# Nanobody variants against a DUF2255 family protein from Weeksellaceae

Target sequence: MTKQEFKESIDSEILTGIKAGTDDHRFLDIWMVIVDDRIFARSWGIAERSWYNTFLNNENGKIKSGDKVFNIKAKIPEDLYELEEPINNAYMKTYDFGTNAFFAKGLAGKKHVEKTMEFILEDEVV

Starting nanobody, numbered sequentially rather than by an antibody scheme: QVQLQESGGGLVQAGGSLRLSCAASGNTSGVVGAGWYRQAPGKEREFVASIFDDGYTYYADSVKGRFTISRDNAKNTVYLQMNSLKPEDTAVYYCAVGSLYYDDMRGRKQYWGQGTQVTVSS

Backbone model:
């Protein structure tokens, strides 16, 4: 699967799996958004062992969308504050429906802007 | 499990005020925020206001400047102060809380109260 096809899969899915670091546990289901062909997610920051905090210490991880898995590197985007509104809009456009609406509004909050991670696709896991 | 009980609804004249309360009980660990929703007869339930653990608040445009959401963590209670009420605010008002297990969106849950009637007469 090409990187472009995988990004389209992420954009079409409600839940996308993340593994942060070299952890061999199950994928954690999170909400990802695509903005200008770049992949982002925001963390609730509920616990010290959050996926966000793990990536601060180990940039390596995996994303699962559908049946496909890619290796990734995680980083804090250098344009974090310019991305605030585009990412807010992407979350609201994608998730502000039904029972998701509460959580979409939460992730659009200013505290969560500073827990934004960008994911860079590497090789597909075969 | 989280149980929610709304109170403070009633009949009020236009221009008046009401304060709604939502008391939470049960296991509130993992709660990340609370909100108020309303449903008028023949309409879909709509968002009114929310408050999150970090104090962040969000309001529907139709209530900005008139309604204020707040919380008292010691009492596990969320409030909605409703001022300058209009007949269009007439609805059943529902409290809701959202909870997560860890950072896992698969495990997201929303708990609802039974609702309290607010009626605003001309």
């Amino acid at each position: 699967m090409t990187k472009q096809e995988f990004k389209e899969s992420i954009d079409s899915e409600i839940l996308t799996g993340i593994k942060a670091g070299t952890d061999d546990h199950r994928f954690l289901d999170i909400w990802m958004v695509i903005v200008d062909d770049r992949i982002f997610a925001r963390s609730w920051g509920i616990a010290e062992r959050s996926w966000y905090n793990t990536f601060l210490n180990n940039e390596n991880g995996k994303i699962k969308s559908g049946d496909k898995v890619f290796n990734i590197k995680a980083k804090i985007p250098e344009d974090l504050y310019e991305l605030e509104e585009p990412i807010n809009n992407a979350y609201m456009k994608t998730y502000d429906f039904g029972t998701n609406a509460f959580f979409a509004k939460g992730l659009a909050g200013k505290k969560h802007v500073e827990k934004t991670m960008e994911f860079i696709l590497e090789d597909e896991v075969v | 499990q989280v149980q929610l009980q709304e109170s403070g609804g009633g009949l009020v004249q236009a221009g008046g005020s009401l304060r709604l309360s939502c008391a939470a009980s049960g296991n509130t660990s993992g709660v990340v925020g609370a909100g108020w929703y309303r449903q008028a007869p023949g309409k879909e339930r709509e968002f009114v206001a929310s408050i999150f653990d970090d104090g962040y608040t969000y309001y529907a445009d139709s209530v900005k400047g008139r309604f204020t959401i707040s919380r008292d963590n010691a009492k596990n209670t969320v409030y909605l102060q409703m001022n300058s009420l209009k007949p269009e605010d007439t609805a059943v008002y529902y409290c809701a809380v959202g909870s997560l297990y860890y950072d896992d969106m698969r495990g997201r849950k929303q708990y609802w109260g039974q609702g309290t009637q607010v009626t605003v007469s001309s």

All structures and outcomes reported here were predicted by modelling and remain experimentally unverified.

## The CDR2 face and the CDR3 tip

The F52Y/D103E variant's predicted affinity was higher than that of the starting template. In CDR2, Tyr52 kept the old ring's contacts with target Phe102, Lys105 and Gly106 and added hydrogen bonds to the Phe102 and Gly106 backbone. In CDR3, Glu103 retained hydrogen bonds to target Ser43 and the Trp44 backbone and added bonds to Trp51 and the Gly45 backbone. Either edit could have been responsible, and both entered the template.

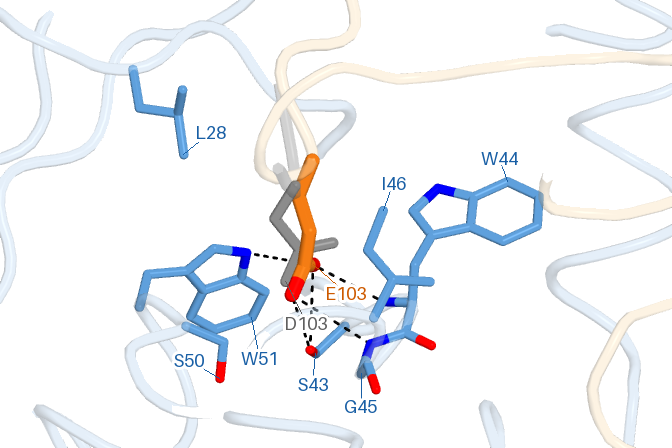
D103E beside target Ser43, Trp44, Gly45 and Trp51, with the old side chain gray, the new one orange and the target blue. Only one of the repeated predictions is pictured each time, with dashes for its possible hydrogen bonds; the description keeps to bonds found in a majority of the models.

The S50K/Y52N/Y56N/Y58M variant's predicted affinity decreased sharply, and it could not be placed reliably on the target. In the template, these CDR2 residues had covered the target from Phe102 to Gly109. Removing the tyrosine rings while crowding a lysine against target Phe102 plausibly dismantled that face.

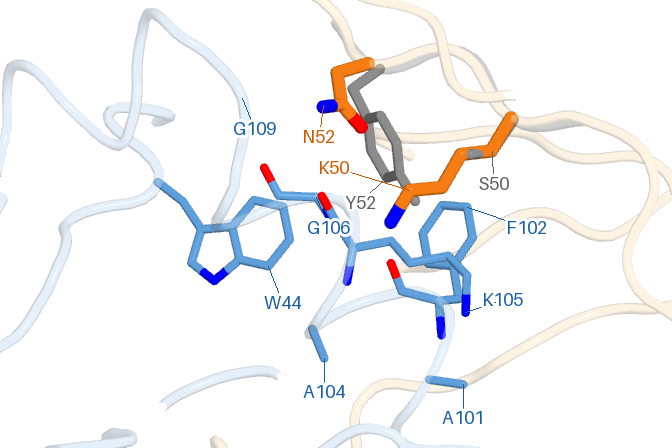
Y52N and S50K laid onto the template's pose, near target Phe102, Lys105 and Gly106.

Binding was modelled for A34S/Y52D/Y58S/S99Y, which hurt it greatly. Asp52 and Ser58 lost the hold that the tyrosines had on target Phe102, Lys105 and Gly106, probably because they were too short. Binder positions 34 and 99 stayed peripheral, and a new salt bridge from binder Asp53 to target Lys111 did not compensate.

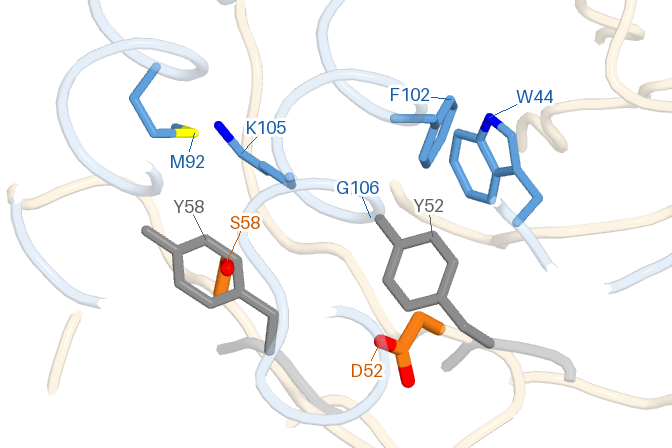
Y52D and Y58S near target Phe102, Lys105 and Gly106.

## CDR3 and the surface around target Asp29 and Trp44

The E103D/G107N/R108A/Q110L variant's computed affinity seemed about the same as the template's, and the template was retained. Asp103 made the same hydrogen bonds as glutamate, suggesting that either acid could serve. Ala108 gave up the arginine's contacts with target Trp31 and Asn100, whereas Leu110 settled against target Thr99, Phe102 and Phe103, so losses and gains may have cancelled. Binder position 107 stayed clear of the target.

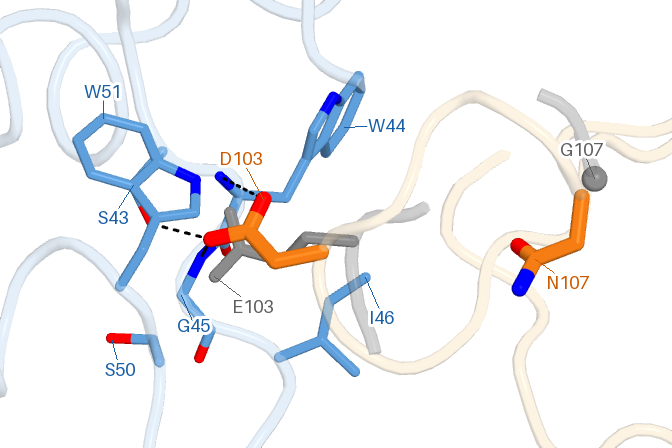
E103D and G107N, with target Ser43, Trp44, Gly45 and Trp51.

The D104F/Q110E variant's expected affinity fell steeply. Phe104 still touched target Leu28 and removed a like-charge pairing with target Asp29, while Glu110 moved against target Thr99 and Phe103. Binder Met105 lost target Trp44. The contacts did not clearly explain the drop, although a carboxylate beside an aromatic ring may have been costly.

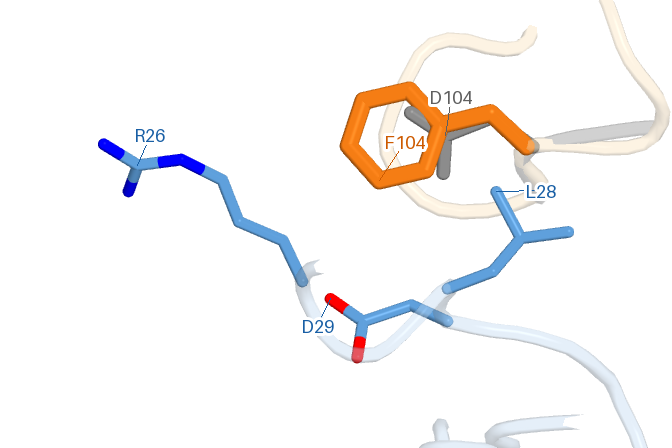
D104F beside target Arg26, Leu28 and Asp29.

Binding was computed for Y56N/E103H/D104R/M105W, which weakened it severely and left no dependable pose. Binder Glu103 had bonded to the target's Trp44 loop, and Met105 had paired with the target Asp29 backbone while nestling among Ile30, Trp31, Trp44 and Phe103. Rigid rings may have fitted neither site, but the accompanying edits prevented firm attribution.

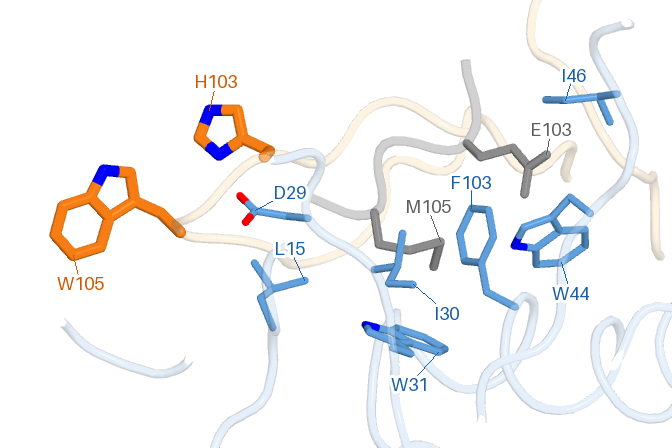
E103H and M105W laid onto the template's pose, near target Asp29, Trp31, Trp44 and Phe103.

The S50K/L100F variant's predicted affinity was far below the template's, and its placement was uncertain. Binder Ser50 had rested on target Phe102, and Leu100 on target Trp44, Ile46 and Phe103. Both replacements added bulk against hydrophobic surface, with lysine also adding charge, and either might have held the partners apart.

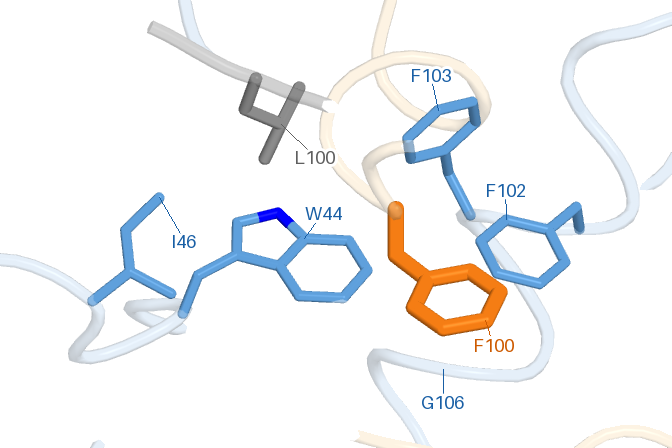
L100F laid onto the template's pose, near target Trp44, Ile46 and Phe103.

## The CDR2 rim and the flanks of CDR3

The A34M/Y56T variant's modelled affinity decreased. Met34 only grazed target Phe102, as alanine had, while the shorter Thr56 lost target Gly109. Binder Tyr52 also lost its bond to target Gly106, and Asp54 left target Lys111. New bonds from framework Tyr37 to the target backbone at Thr99 and Phe102 suggested a shifted pose with a looser CDR2.

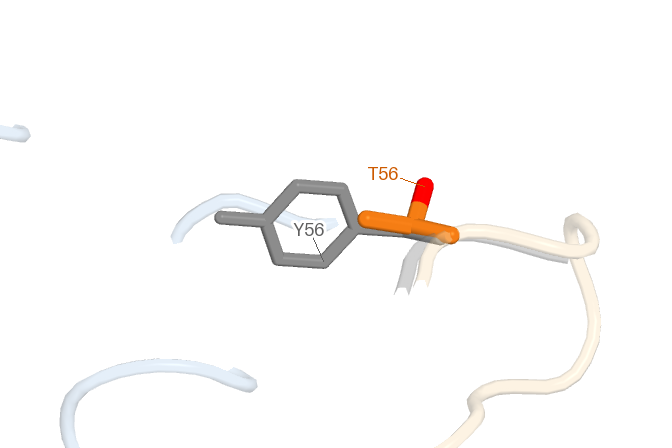
Y56T with the template laid onto the new pose, and no target residue near enough to draw.

Binding was predicted for Y52H/Y56R, which neither helped nor hurt appreciably, so the template stood. His52 kept a ring against target Phe102 and Lys105 but lost the tyrosine's hydrogen bonds. Arg56 traded contact with target Gly109 for Ala108 and bonded to the Lys105 and Gly106 backbone, possibly making up the deficit. Binder Asp53 also formed a salt bridge with target Lys111.

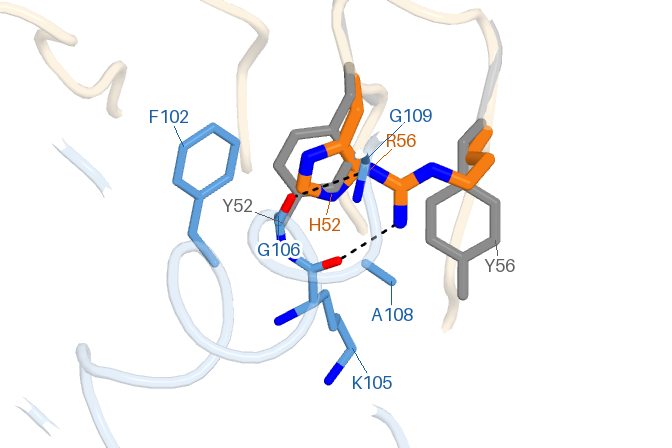
Y52H and Y56R with the template laid onto the new pose, near target Phe102, Lys105, Gly106 and Ala108.

The D104I/K109F variant's computed affinity was much lower than the template's, with no trustworthy pose. Binder Asp104 had lain against target Leu28, and Lys109 had only brushed target Phe103. Hydrophobic residues may have suited these CDR3 positions poorly, though the earlier contacts offered little explanation.

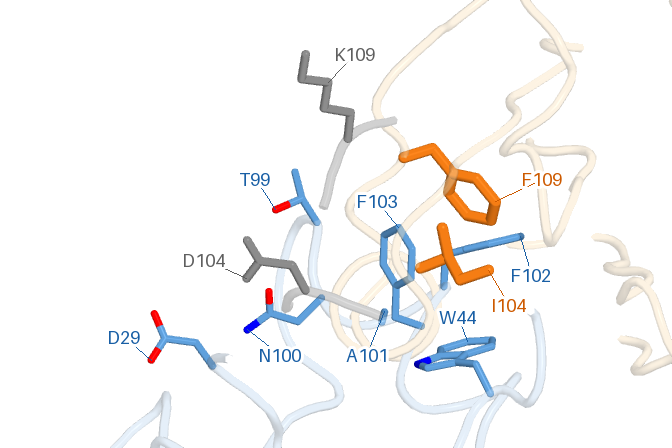
D104I and K109F laid onto the template's pose, near target Asp29, Thr99 and Phe103.

The Y52L/D104E variant's predicted affinity dropped substantially. Leu52 kept only target Phe102, losing the hydrogen bonds and the contacts with Lys105 and Gly106. Glu104 gained a salt bridge to target Arg26 and a bond to the Asp29 backbone but remained near that residue's negative charge. Binder Tyr56 lost target Gly109, and Glu103 its bond to target Trp51, so the losses apparently outweighed the gains.

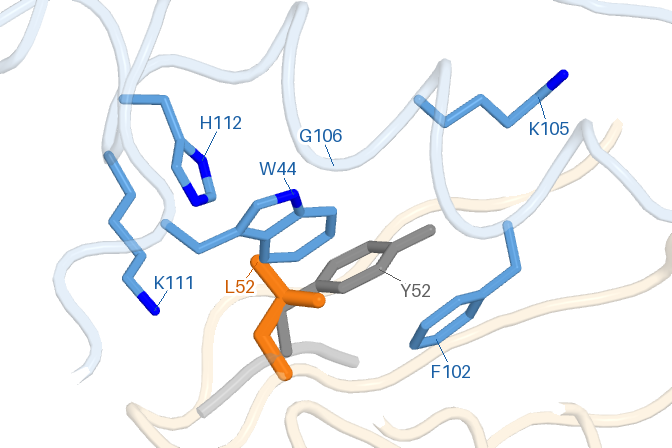
Y52L beside target Phe102, Lys105 and Gly106.

## The target's aromatic patch and its borders

Binding was modelled for G98T/R106W, which impaired it markedly. In CDR3, Thr98 pressed on target Phe102 and Phe103, where glycine had left room. Trp106 kept the arginine's contacts with target Leu15 and Asp29 but could not form its salt bridge to Asp29. Binder Met105 also slipped from target Ile30 and Trp44. Crowding, lost charge pairing or both could have been the cause.

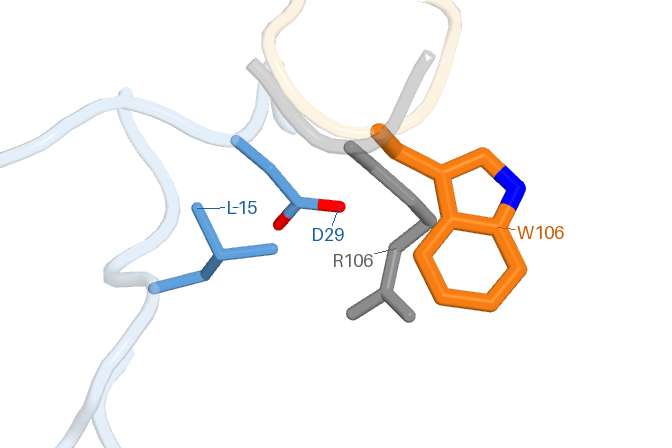
R106W beside target Leu15 and Asp29.

The Y52R/Y56F variant's expected affinity lay well below the template's. Arg52 bonded to target His112 and the Gly106 backbone but abandoned Phe102 and Lys105, while Phe56 moved from target Gly109 to Lys110. Polar contacts apparently could not replace a ring lying on this helix.

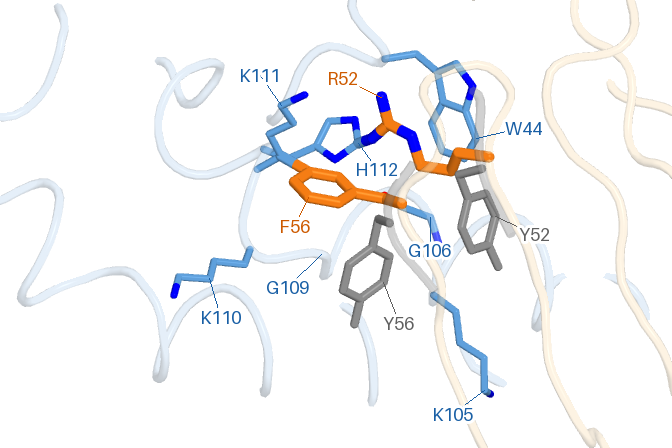
Y52R and Y56F near target Gly106, Gly109, Lys110 and His112.

The V32W/Y58Q variant's modelled affinity decreased greatly. In CDR1, Val32 had fitted against target Trp44, Ile46 and Phe103. Tryptophan lost Ile46 and spread to target Phe102, Gly106 and His112, while Gln58 only skimmed target Lys105, which the tyrosine had covered. The broader CDR1 contact may have reflected crowding, although the lost CDR2 ring was another possible cause.

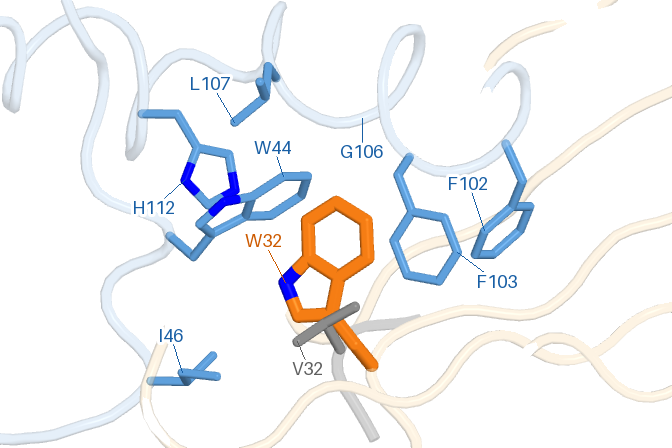
V32W among target Trp44, Ile46, Phe102, Phe103 and His112.

Binding was computed for Y52K/Y56F/L100P/R108S, which hurt it heavily and gave no reliable arrangement. The edits removed the binder's ring from target Phe102 and Lys105, altered the residue beside target Gly109 and shortened the one touching Trp31. Proline also replaced the leucine against target Trp44 and Ile46, possibly distorting CDR3. Their contributions could not be separated.

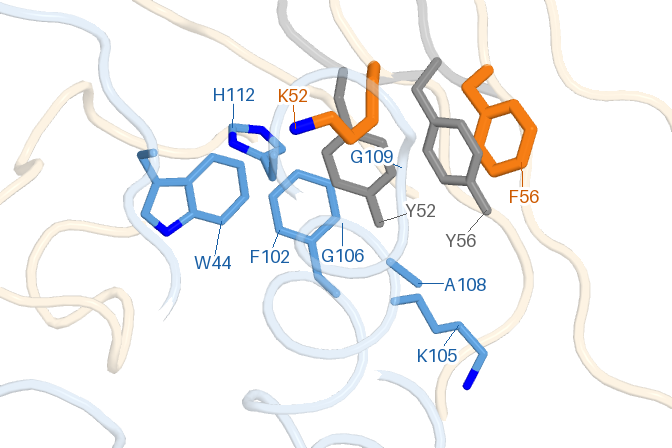
Y52K and Y56F near target Phe102, Lys105, Gly106 and Gly109.

The S99T/D104N/R108A/K109R variant's predicted affinity exceeded the template's, and all its edits were adopted. Asn104 kept contact with target Leu28 without placing a negative charge beside Asp29. Ala108 retained target Phe103 but lost Trp31 and Asn100, while Thr99 and Arg109 remained marginal. Relief of repulsion with little change in shape was a plausible explanation, since the bulkier replacements at binder position 104 had all appeared in poorer variants, but no variant isolated it.

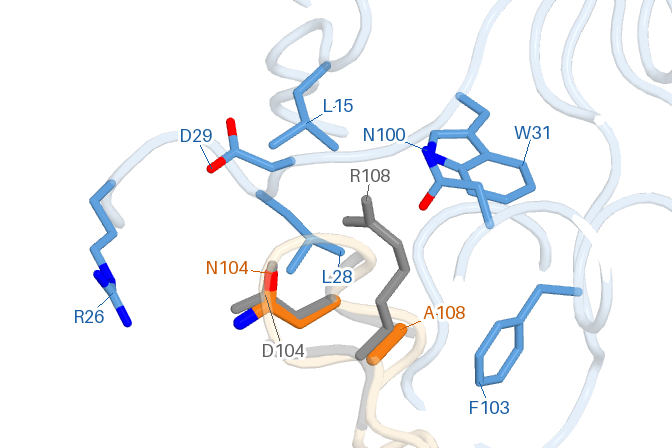
R108A and D104N near target Leu28, Asp29, Trp31, Asn100 and Phe103.

## The interface as a whole

The best design carried F52Y, S99T, D103E, D104N, R108A and K109R. It had a confidently modelled interface and was predicted to bind far better than the starting nanobody.

Final sequence: QVQLQESGGGLVQAGGSLRLSCAASGNTSGVVGAGWYRQAPGKEREFVASIYDDGYTYYADSVKGRFTISRDNAKNTVYLQMNSLKPEDTAVYYCAVGTLYYENMRGARQYWGQGTQVTVSS

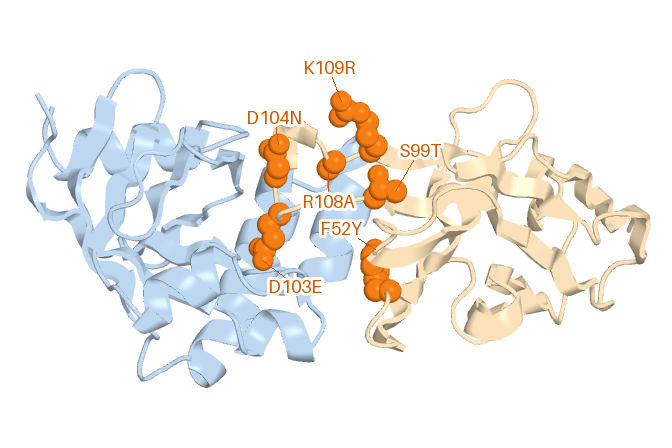
The final complex, with the target pale blue, the binder pale orange and side chains differing from the start as orange spheres.

Against the target's Phe102–Gly109 stretch, the predictions favored an aromatic CDR2 face. This comprised tyrosine at binder position 52 for both packing and backbone hydrogen bonds, tyrosines at 56 and 58, and a small residue at 50. Histidine at 52 was tolerated alongside arginine at 56. Target Trp44, Ile46 and Phe103 were best met by modest aliphatic side chains at binder positions 32 and 100.

In CDR3, the predictions favored an acid at 103 for the target's Ser43–Gly45 loop and Trp51, and a small, neutral, polar residue at 104. They also favored methionine at 105 against target Ile30, Trp31 and Phe103, and arginine at 106 to pair with target Asp29. Arginine at binder position 108 appeared dispensable. Changes to avoid, though all were tested in combination, were non-aromatic residues at binder positions 52 and 58, lysine at 50, and added bulk at 32, 98, 100, 104 and 105.